# Tuning an antibody against a cupin domain

The target is a cupin domain-containing protein.

Target sequence: MDWYERYGERTAADGAEARLVSQYRFAESWAMWEMHPEGAEVVICTDGAITLIQDIDGDQQSIRLTRGEYAINPPGVWHTADVDTEAEALFITAGLGTQHRPRT

Starting antibody Fv, numbered sequentially along each chain: VH: QVQLVQSGAEVKETGESLNISCKVSGNSISAQVISWVRQMPGNGLEWMGRIYPFNSLINYRPSFQGHVTISADKSTSTAYLQWRSLKASDTAMYYCARLLSGPFAFALYGSANSIWGQGTMVTVSS VL: EIVMTQSPLTLPVTPGAPASISCRSSQSRLDSIVNSYVDWYLQKPGQSPQLLIYLDSARASGVPDRFSGSGSGTDFTLKISRVEAEDVGVYYCMQSGYYNDFGQGTRLEIK

Predicted starting complex, target first:
Amino acid sequence: MDWYERYGERTAADGAEARLVSQYRFAESWAMWEMHPEGAEVVICTDGAITLIQDIDGDQQSIRLTRGEYAINPPGVWHTADVDTEAEALFITAGLGTQHRPRT
Amino acid sequence: QVQLVQSGAEVKETGESLNISCKVSGNSISAQVISWVRQMPGNGLEWMGRIYPFNSLINYRPSFQGHVTISADKSTSTAYLQWRSLKASDTAMYYCARLLSGPFAFALYGSANSIWGQGTMVTVSS
Amino acid sequence: EIVMTQSPLTLPVTPGAPASISCRSSQSRLDSIVNSYVDWYLQKPGQSPQLLIYLDSARASGVPDRFSGSGSGTDFTLKISRVEAEDVGVYYCMQSGYYNDFGQGTRLEIK
């Protein structure tokens, strides 16, 4: 039984309130859109700068984050990111039902 | 453009140690997630594990944990696959790769392609 | 760990004919809190693998539109609408989850 299967079993009773914590470093703008249908996602910039792009009702909204700043991806909002040089971010994500699609 | 360049072919005997390398060029290795993939002669691809060099997190496929060591050196932009004591069954082609997908399928990279090293052939004789 | 089972294991094809390769996963990703996808790779003779399809159905950059991927749940398919000589090689499906499990491979041959 792998980590993801065990994680699903461990958090099943939490339902939609379960959260995943992850951290990544980026040197490129994202090639994909992402959407979390079951809850909000907190994005905290921990180094460099990252520009979060949210597609809200067909309008793209840009949110530039530098170290210590955060933004919230609301449930159901498709989002992506631009990175000029490098950035690092911490994600607190309602991961259930997460979807992806190519950005271009 | 990110490229992965692996060290040359190795011919070894059982019981010897070995360290093969994967140098990342084009971007800092800190922003790359590097996997190792084994291909035994005449067989398919086997994912062995990955490293996140920015925080040194390593994930192993359980069957490889304890048998190989994955590491990276950020100052040289190089990932490593290491054996303390080689077995004849370690004879294989070894690839390093930046795979497009990860645990949460985040779009960590700016292109819809994977990047693979050229492979390192390791031959272990008894 | 997820077992990815491909069929057929060897696929002889007449040039210009369509080809279809199936891949079945041992577990449905729909029951997982962490979504994963099926990717498809081609390893041409003597070469490193190259990505053809990601996110179940999206073509990787530079991949001709004669390649298509589809599927859901546990059943996934790679199709080649018109096989060309340059398509010879071994095709692998891969689960893009935690362990990146590969199928055993399908060797495509021109007959």

All structures and effects on binding described here are computed predictions, not measurements.

## Light CDR1 and CDR2

Round 1. What does light S32L, a change from serine to the hydrophobic leucine in CDR1, do?

Result: Predicted affinity is about the same. The serine only grazes target L96, and the leucine finds no lasting partner, so its extra hydrophobic surface seems to go unused. The starting design is kept.

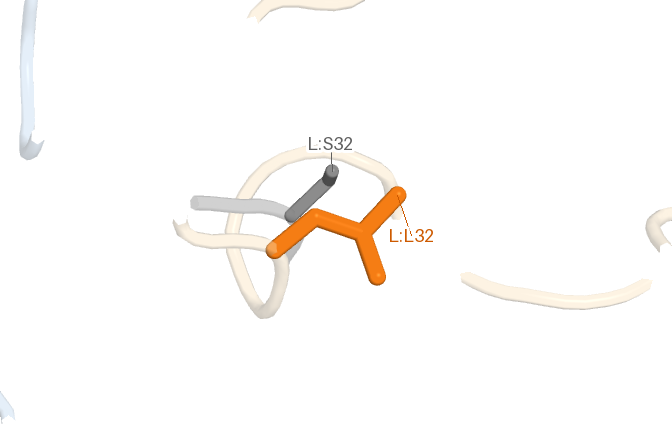
Light S32L, with no target residue near enough to draw; close-ups show old side chains in gray, new ones in orange and target residues in blue. These views use one predicted model apiece and draw its polar contacts as dashes; some don't hold up in repeat predictions, and the text doesn't count them.

Round 2. How does light L55N, a polar side chain of similar size in CDR2, fare?

Result: It is predicted to impair binding. The leucine lies against target M32, H100, R101 and P102. Asparagine keeps M32 and hydrogen-bonds to the H100 backbone but gives up the other packing, which the new bond apparently cannot replace. Leucine stays.

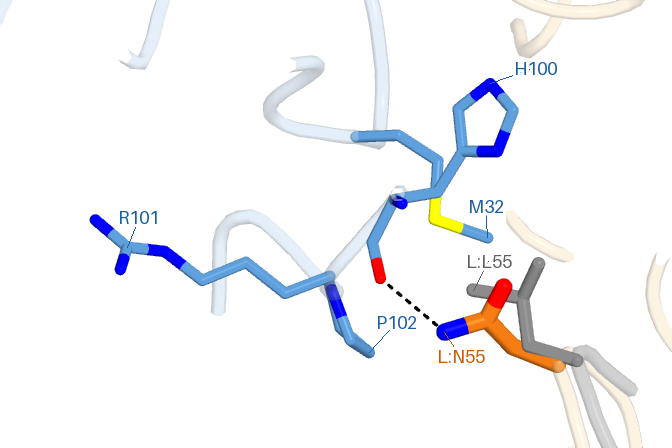
Light L55N beside target M32, H100, R101 and P102.

## Heavy CDR3 and CDR1

Round 3. What follows from heavy R98P, at the base of CDR3?

Result: The modelled interaction gets weaker. Proline cannot form the arginine's salt bridge with target E28, and backbone hydrogen bonds from heavy Y109 and G110 to the target also disappear. Both the lost charge and an altered loop shape may contribute. The substitution is dropped.

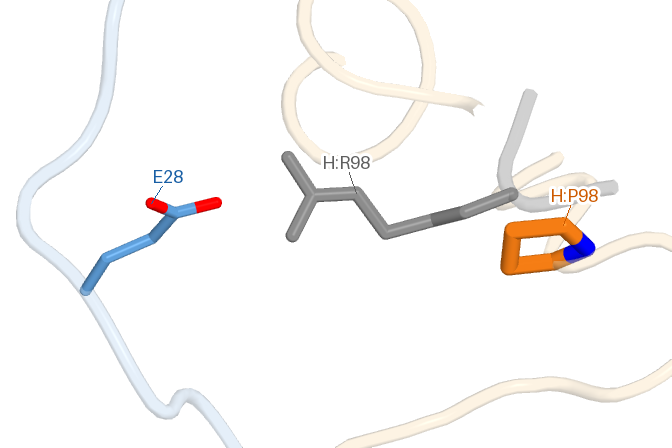
Heavy R98P with target E28.

Round 4. And what of a proline farther along the loop, heavy F104P?

Result: Predicted affinity increases, making this the best design so far. The phenylalanine rests on target L20, S22 and Y24, whereas proline only brushes Y24, so these contacts do not explain the gain. Proline restricts the backbone and may favor a useful loop shape here.

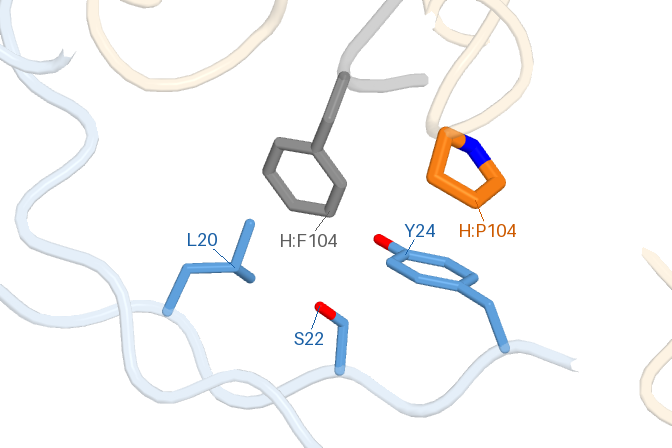
Heavy F104P near target L20, S22 and Y24.

Round 5. What happens when heavy Q32F in CDR1 is combined with heavy P104S?

Result: The modelled interface deteriorates sharply. Heavy F32 loses the glutamine's faint contact with target E28. Heavy S104 gains a hydrogen bond to target Y24, but the antibody shifts and heavy A107 leaves target W30. Losing the proline's rigidity could be responsible, though so could the CDR1 change. Neither is kept.

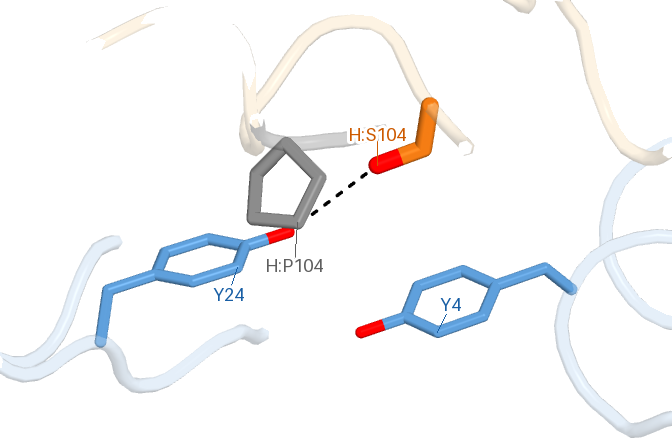
Heavy P104S with target Y4 and Y24, the old binder laid onto the new pose.

Round 6. How do heavy N27V in CDR1 and heavy L108Y in CDR3 affect the design?

Result: Predicted binding hardly changes. Heavy N27 skims target A27 and E28, and valine skims only A27. Neither leucine nor tyrosine at heavy 108 holds a steady contact. Both positions seem peripheral in this pose, and the pair is set aside.

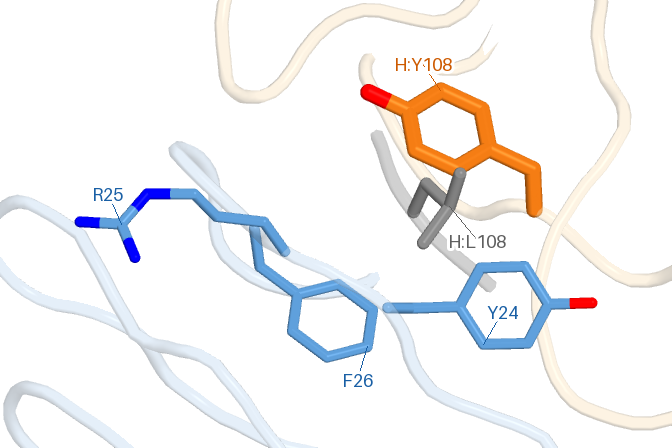
Heavy L108Y with target Y24, R25 and F26.

## The light loops and the middle of heavy CDR3

Round 7. What comes of light L55Y in CDR2 together with light Y99S in CDR3?

Result: Predicted affinity decreases, and both are discarded. Light Y55 still meets target M32 and H100 but loses R101 and P102, while light Y37 loses its bond to the target H100 backbone. Light S99 comes just within reach of target D2, where the tyrosine had no steady partner. The effects are not separated, but alongside round 2 they suggest that leucine's shape suits this patch.

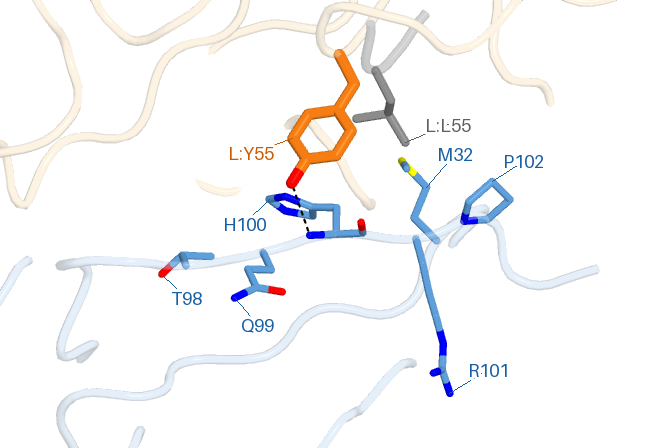
Light L55Y among target M32, H100, R101 and P102.

Round 8. What is the effect of heavy A105F in CDR3 paired with light N35T in CDR1?

Result: The pair is predicted to improve binding, and both join the best design so far. Alanine had no stable contact, but heavy F105 nestles among target L20, H36, T93, G95 and T98. Light N35 only skirted target T98 and H100, whereas threonine sits against T98 and hydrogen-bonds to its backbone. Filling unused space with a ring is a plausible benefit, although either substitution could contribute.

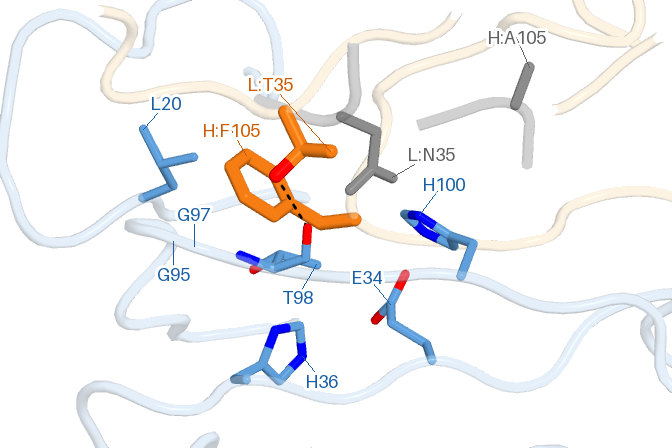
Heavy A105F and light N35T near target L20, H36, G95 and T98, the old binder laid onto the new pose.

Round 9. What does light I33Y, an aromatic side chain in CDR1, bring?

Result: The modelled interaction is about as strong as before. The isoleucine lightly touches target G15 and G95 to G97, while tyrosine settles against target Y7 and G8. This new packing brings no clear advantage, so isoleucine remains.

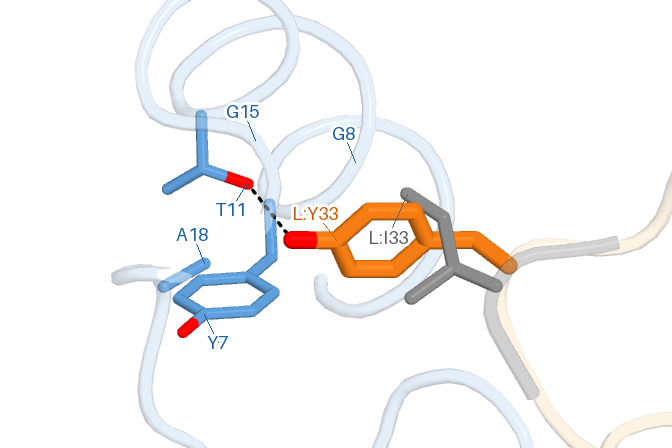
Light I33Y near target Y7, G8 and G15, the old binder laid onto the new pose.

Round 10. How does the design respond to heavy F106K and light Y98L, one in each CDR3?

Result: Predicted affinity stays level. Heavy F106 makes only glancing contacts, whereas lysine lies along target Y24 and F91 and forms salt bridges with E34 and E41. Light L98 meets target E5, where tyrosine had no firm contact. The cost of stripping water from charged groups may cancel these gains. Neither substitution is carried forward.

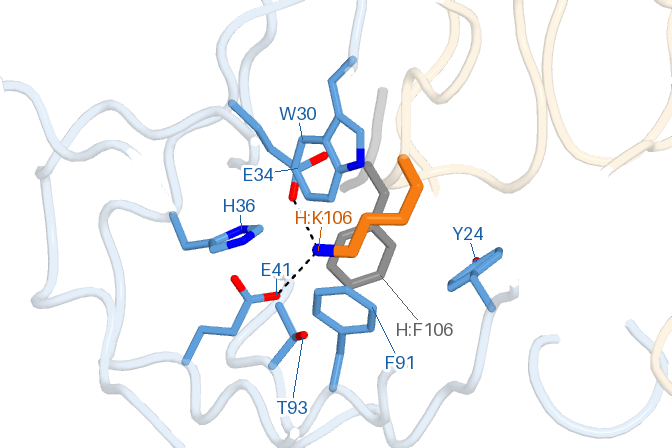
Heavy F106K among target Y24, E34, E41 and F91.

## CDR2 of both chains

Round 11. What do heavy F54A and light A58K do together?

Result: The modelled interaction gets much weaker. Heavy F54 covers target Q23, Y24 and R25 on a strand, and alanine scarcely reaches R25. Light K58 makes firmer contact with target P102 than alanine did, but light L55 loses target R101 and light T35 loses its bond to target T98. Removing the ring is the likelier cause, though it is not tested alone. Both are rejected.

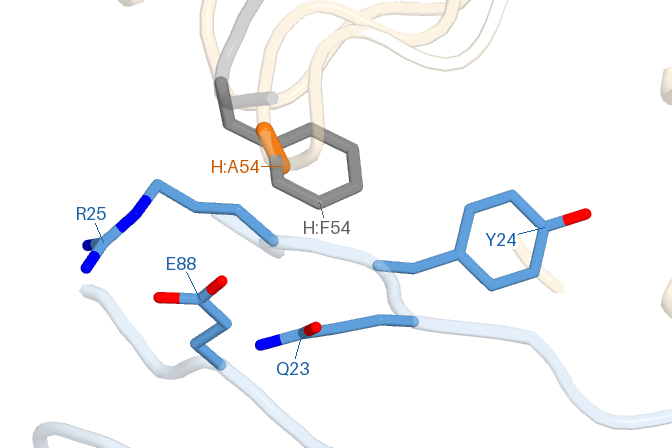
Heavy F54A beside target Q23, Y24, R25 and E88.

## Heavy CDR3 and light CDR1

Round 12. What happens when heavy S114D in CDR3 accompanies light I33Y?

Result: The modelled interface improves greatly, and both enter the best design so far. Neither serine nor aspartate at heavy 114 has a steady target contact, yet the antibody repositions. In place of the isoleucine's faint contacts, light Y33 now lies against target G95 and L96 and hydrogen-bonds to the backbones of L96 and G97, the latter through its own backbone. Heavy Y52 and N55 gain bonds to the backbones of target R25 and Q23, while some contacts elsewhere are lost.

Light I33Y alone made little difference to the same design in round 9, so the aspartate matters, perhaps by influencing the shape of its loop. Whether it would help without the tyrosine is untested.

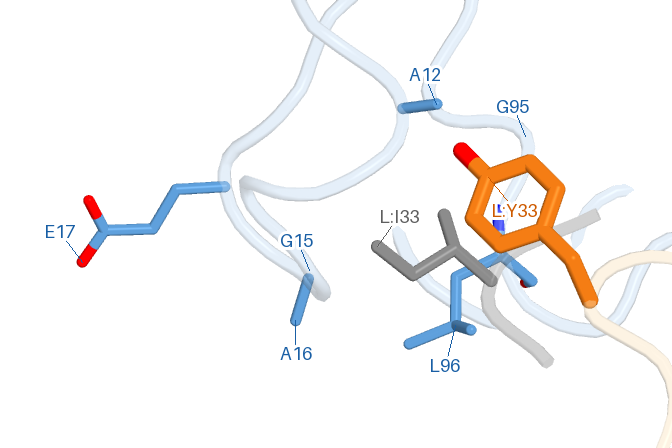
Light I33Y with target A12, G15, G95 and L96.

Round 13. How does heavy G102W, from the smallest residue to the largest, turn out?

Result: Predicted binding is essentially unchanged. Glycine sits at the fringe of target F26, W30 and M32. Tryptophan presses against target Y24 and F26 and adds a backbone hydrogen bond with W30, but heavy S101 loses a bond to target E28 and heavy A107 leaves Y24. Gains and losses seem to balance, and glycine stays.

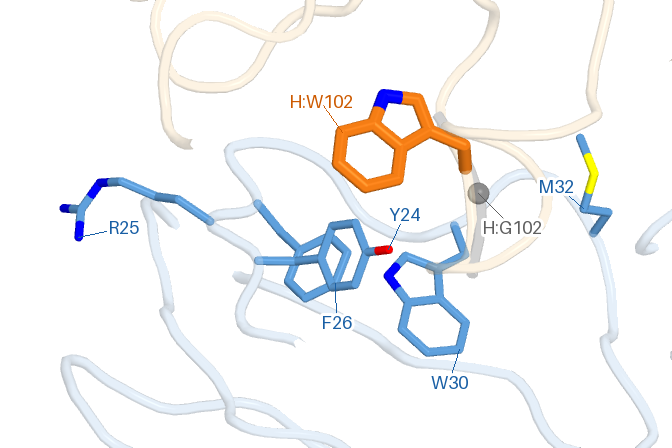
Heavy G102W among target Y24, F26, W30 and M32.

Round 14. What about adding hydroxyl groups to CDR3 with heavy P103T and heavy F106Y?

Result: The modelled interface is no better and no worse. Threonine keeps the proline's packing with target W30, M32 and E34, reaches H100, and hydrogen-bonds to E34 and H100. Tyrosine keeps the phenylalanine's packing with target M32 and H100, but a backbone hydrogen bond with H100 disappears. The new bonds may merely replace bonds to water. The pair is not adopted.

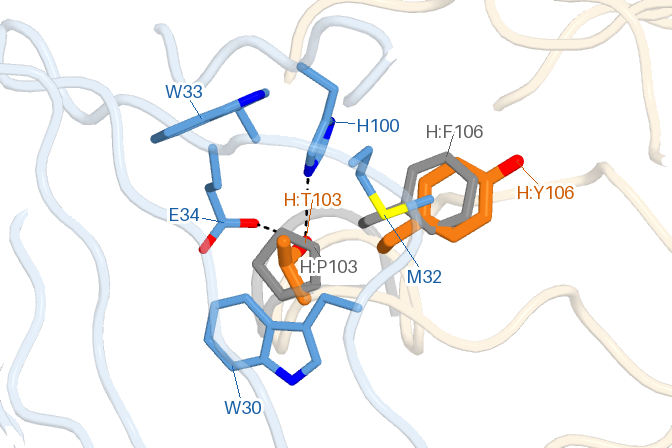
Heavy P103T and F106Y with target W30, M32, E34 and H100.

Round 15. Where does heavy P104L, combined with the reversion light T35N, lead?

Result: Predicted affinity holds roughly steady. Proline now touches target Y24, W30 and F91, while leucine touches S22 and F91. Light N35 retains the backbone pairing with target T98 and the contact with Q99, but lacks the threonine's additional bond to T98. Neither proline nor threonine appears indispensable in this pose, although opposing effects could cancel. Both stay.

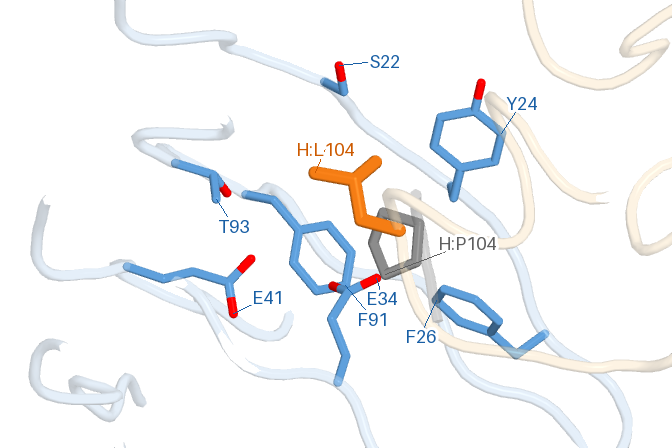
Heavy P104L near target S22, Y24 and F91.

## Heavy CDR2

Round 16. What does heavy L57Y do beside the target's N-terminal helix?

Result: There is little change in predicted binding. Leucine leans on target E5, whereas tyrosine has no lasting contact. Heavy Y52, N55 and S101 lose hydrogen bonds to the target and heavy F106 gains one, so the contacts do not readily explain the even outcome. Leucine is retained.

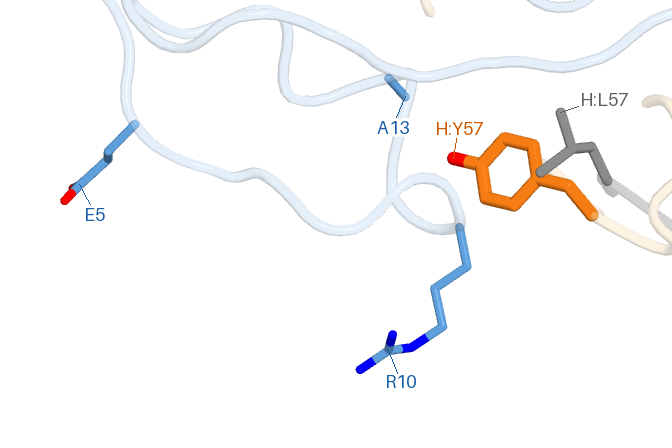
Heavy L57Y with target E5, R10 and A13.

## The whole interface

The best design overall comes from round 12 and is predicted to bind far better than the start. It carries heavy F104P, A105F and S114D with light I33Y and N35T.

Final design: VH: QVQLVQSGAEVKETGESLNISCKVSGNSISAQVISWVRQMPGNGLEWMGRIYPFNSLINYRPSFQGHVTISADKSTSTAYLQWRSLKASDTAMYYCARLLSGPPFFALYGSANDIWGQGTMVTVSS VL: EIVMTQSPLTLPVTPGAPASISCRSSQSRLDSYVTSYVDWYLQKPGQSPQLLIYLDSARASGVPDRFSGSGSGTDFTLKISRVEAEDVGVYYCMQSGYYNDFGQGTRLEIK

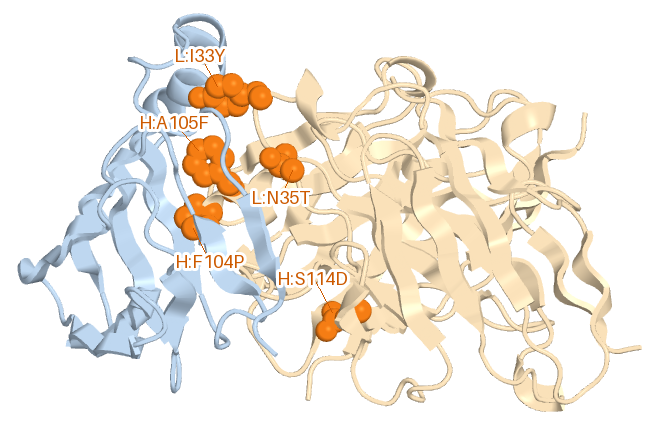
The final complex, with the target in pale blue, the binder in pale orange and side chains that differ from the start as orange spheres.

The predictions favor hydrophobic side chains fitted to separate patches of this target. These are an aromatic ring at heavy 54 over target Q23 to R25, another at heavy 105 among target L20, H36 and T93, and leucine at light 55 against target M32 and H100 to P102. The evidence for both rings comes from paired substitutions.

Around this packing, the models favor arginine at heavy 98 opposite target E28, and a light CDR1 that hydrogen-bonds to the target backbone from L96 to T98, as light Y33 and T35 do. Loop shape also seems to count. Proline is preferred to phenylalanine at heavy 104, and aspartate at heavy 114 is favored alongside light Y33 despite having no steady target contact.

The predictions argue against proline at heavy 98 and asparagine at light 55. Less directly, they disfavor tyrosine at light 55, alanine at heavy 54, and heavy Q32F combined with P104S. Extra bulk, salt bridges or hydrogen bonds at heavy 102, 103 and 106 bring no clear predicted gain in the combinations tried, so a new contact should be weighed against what it displaces.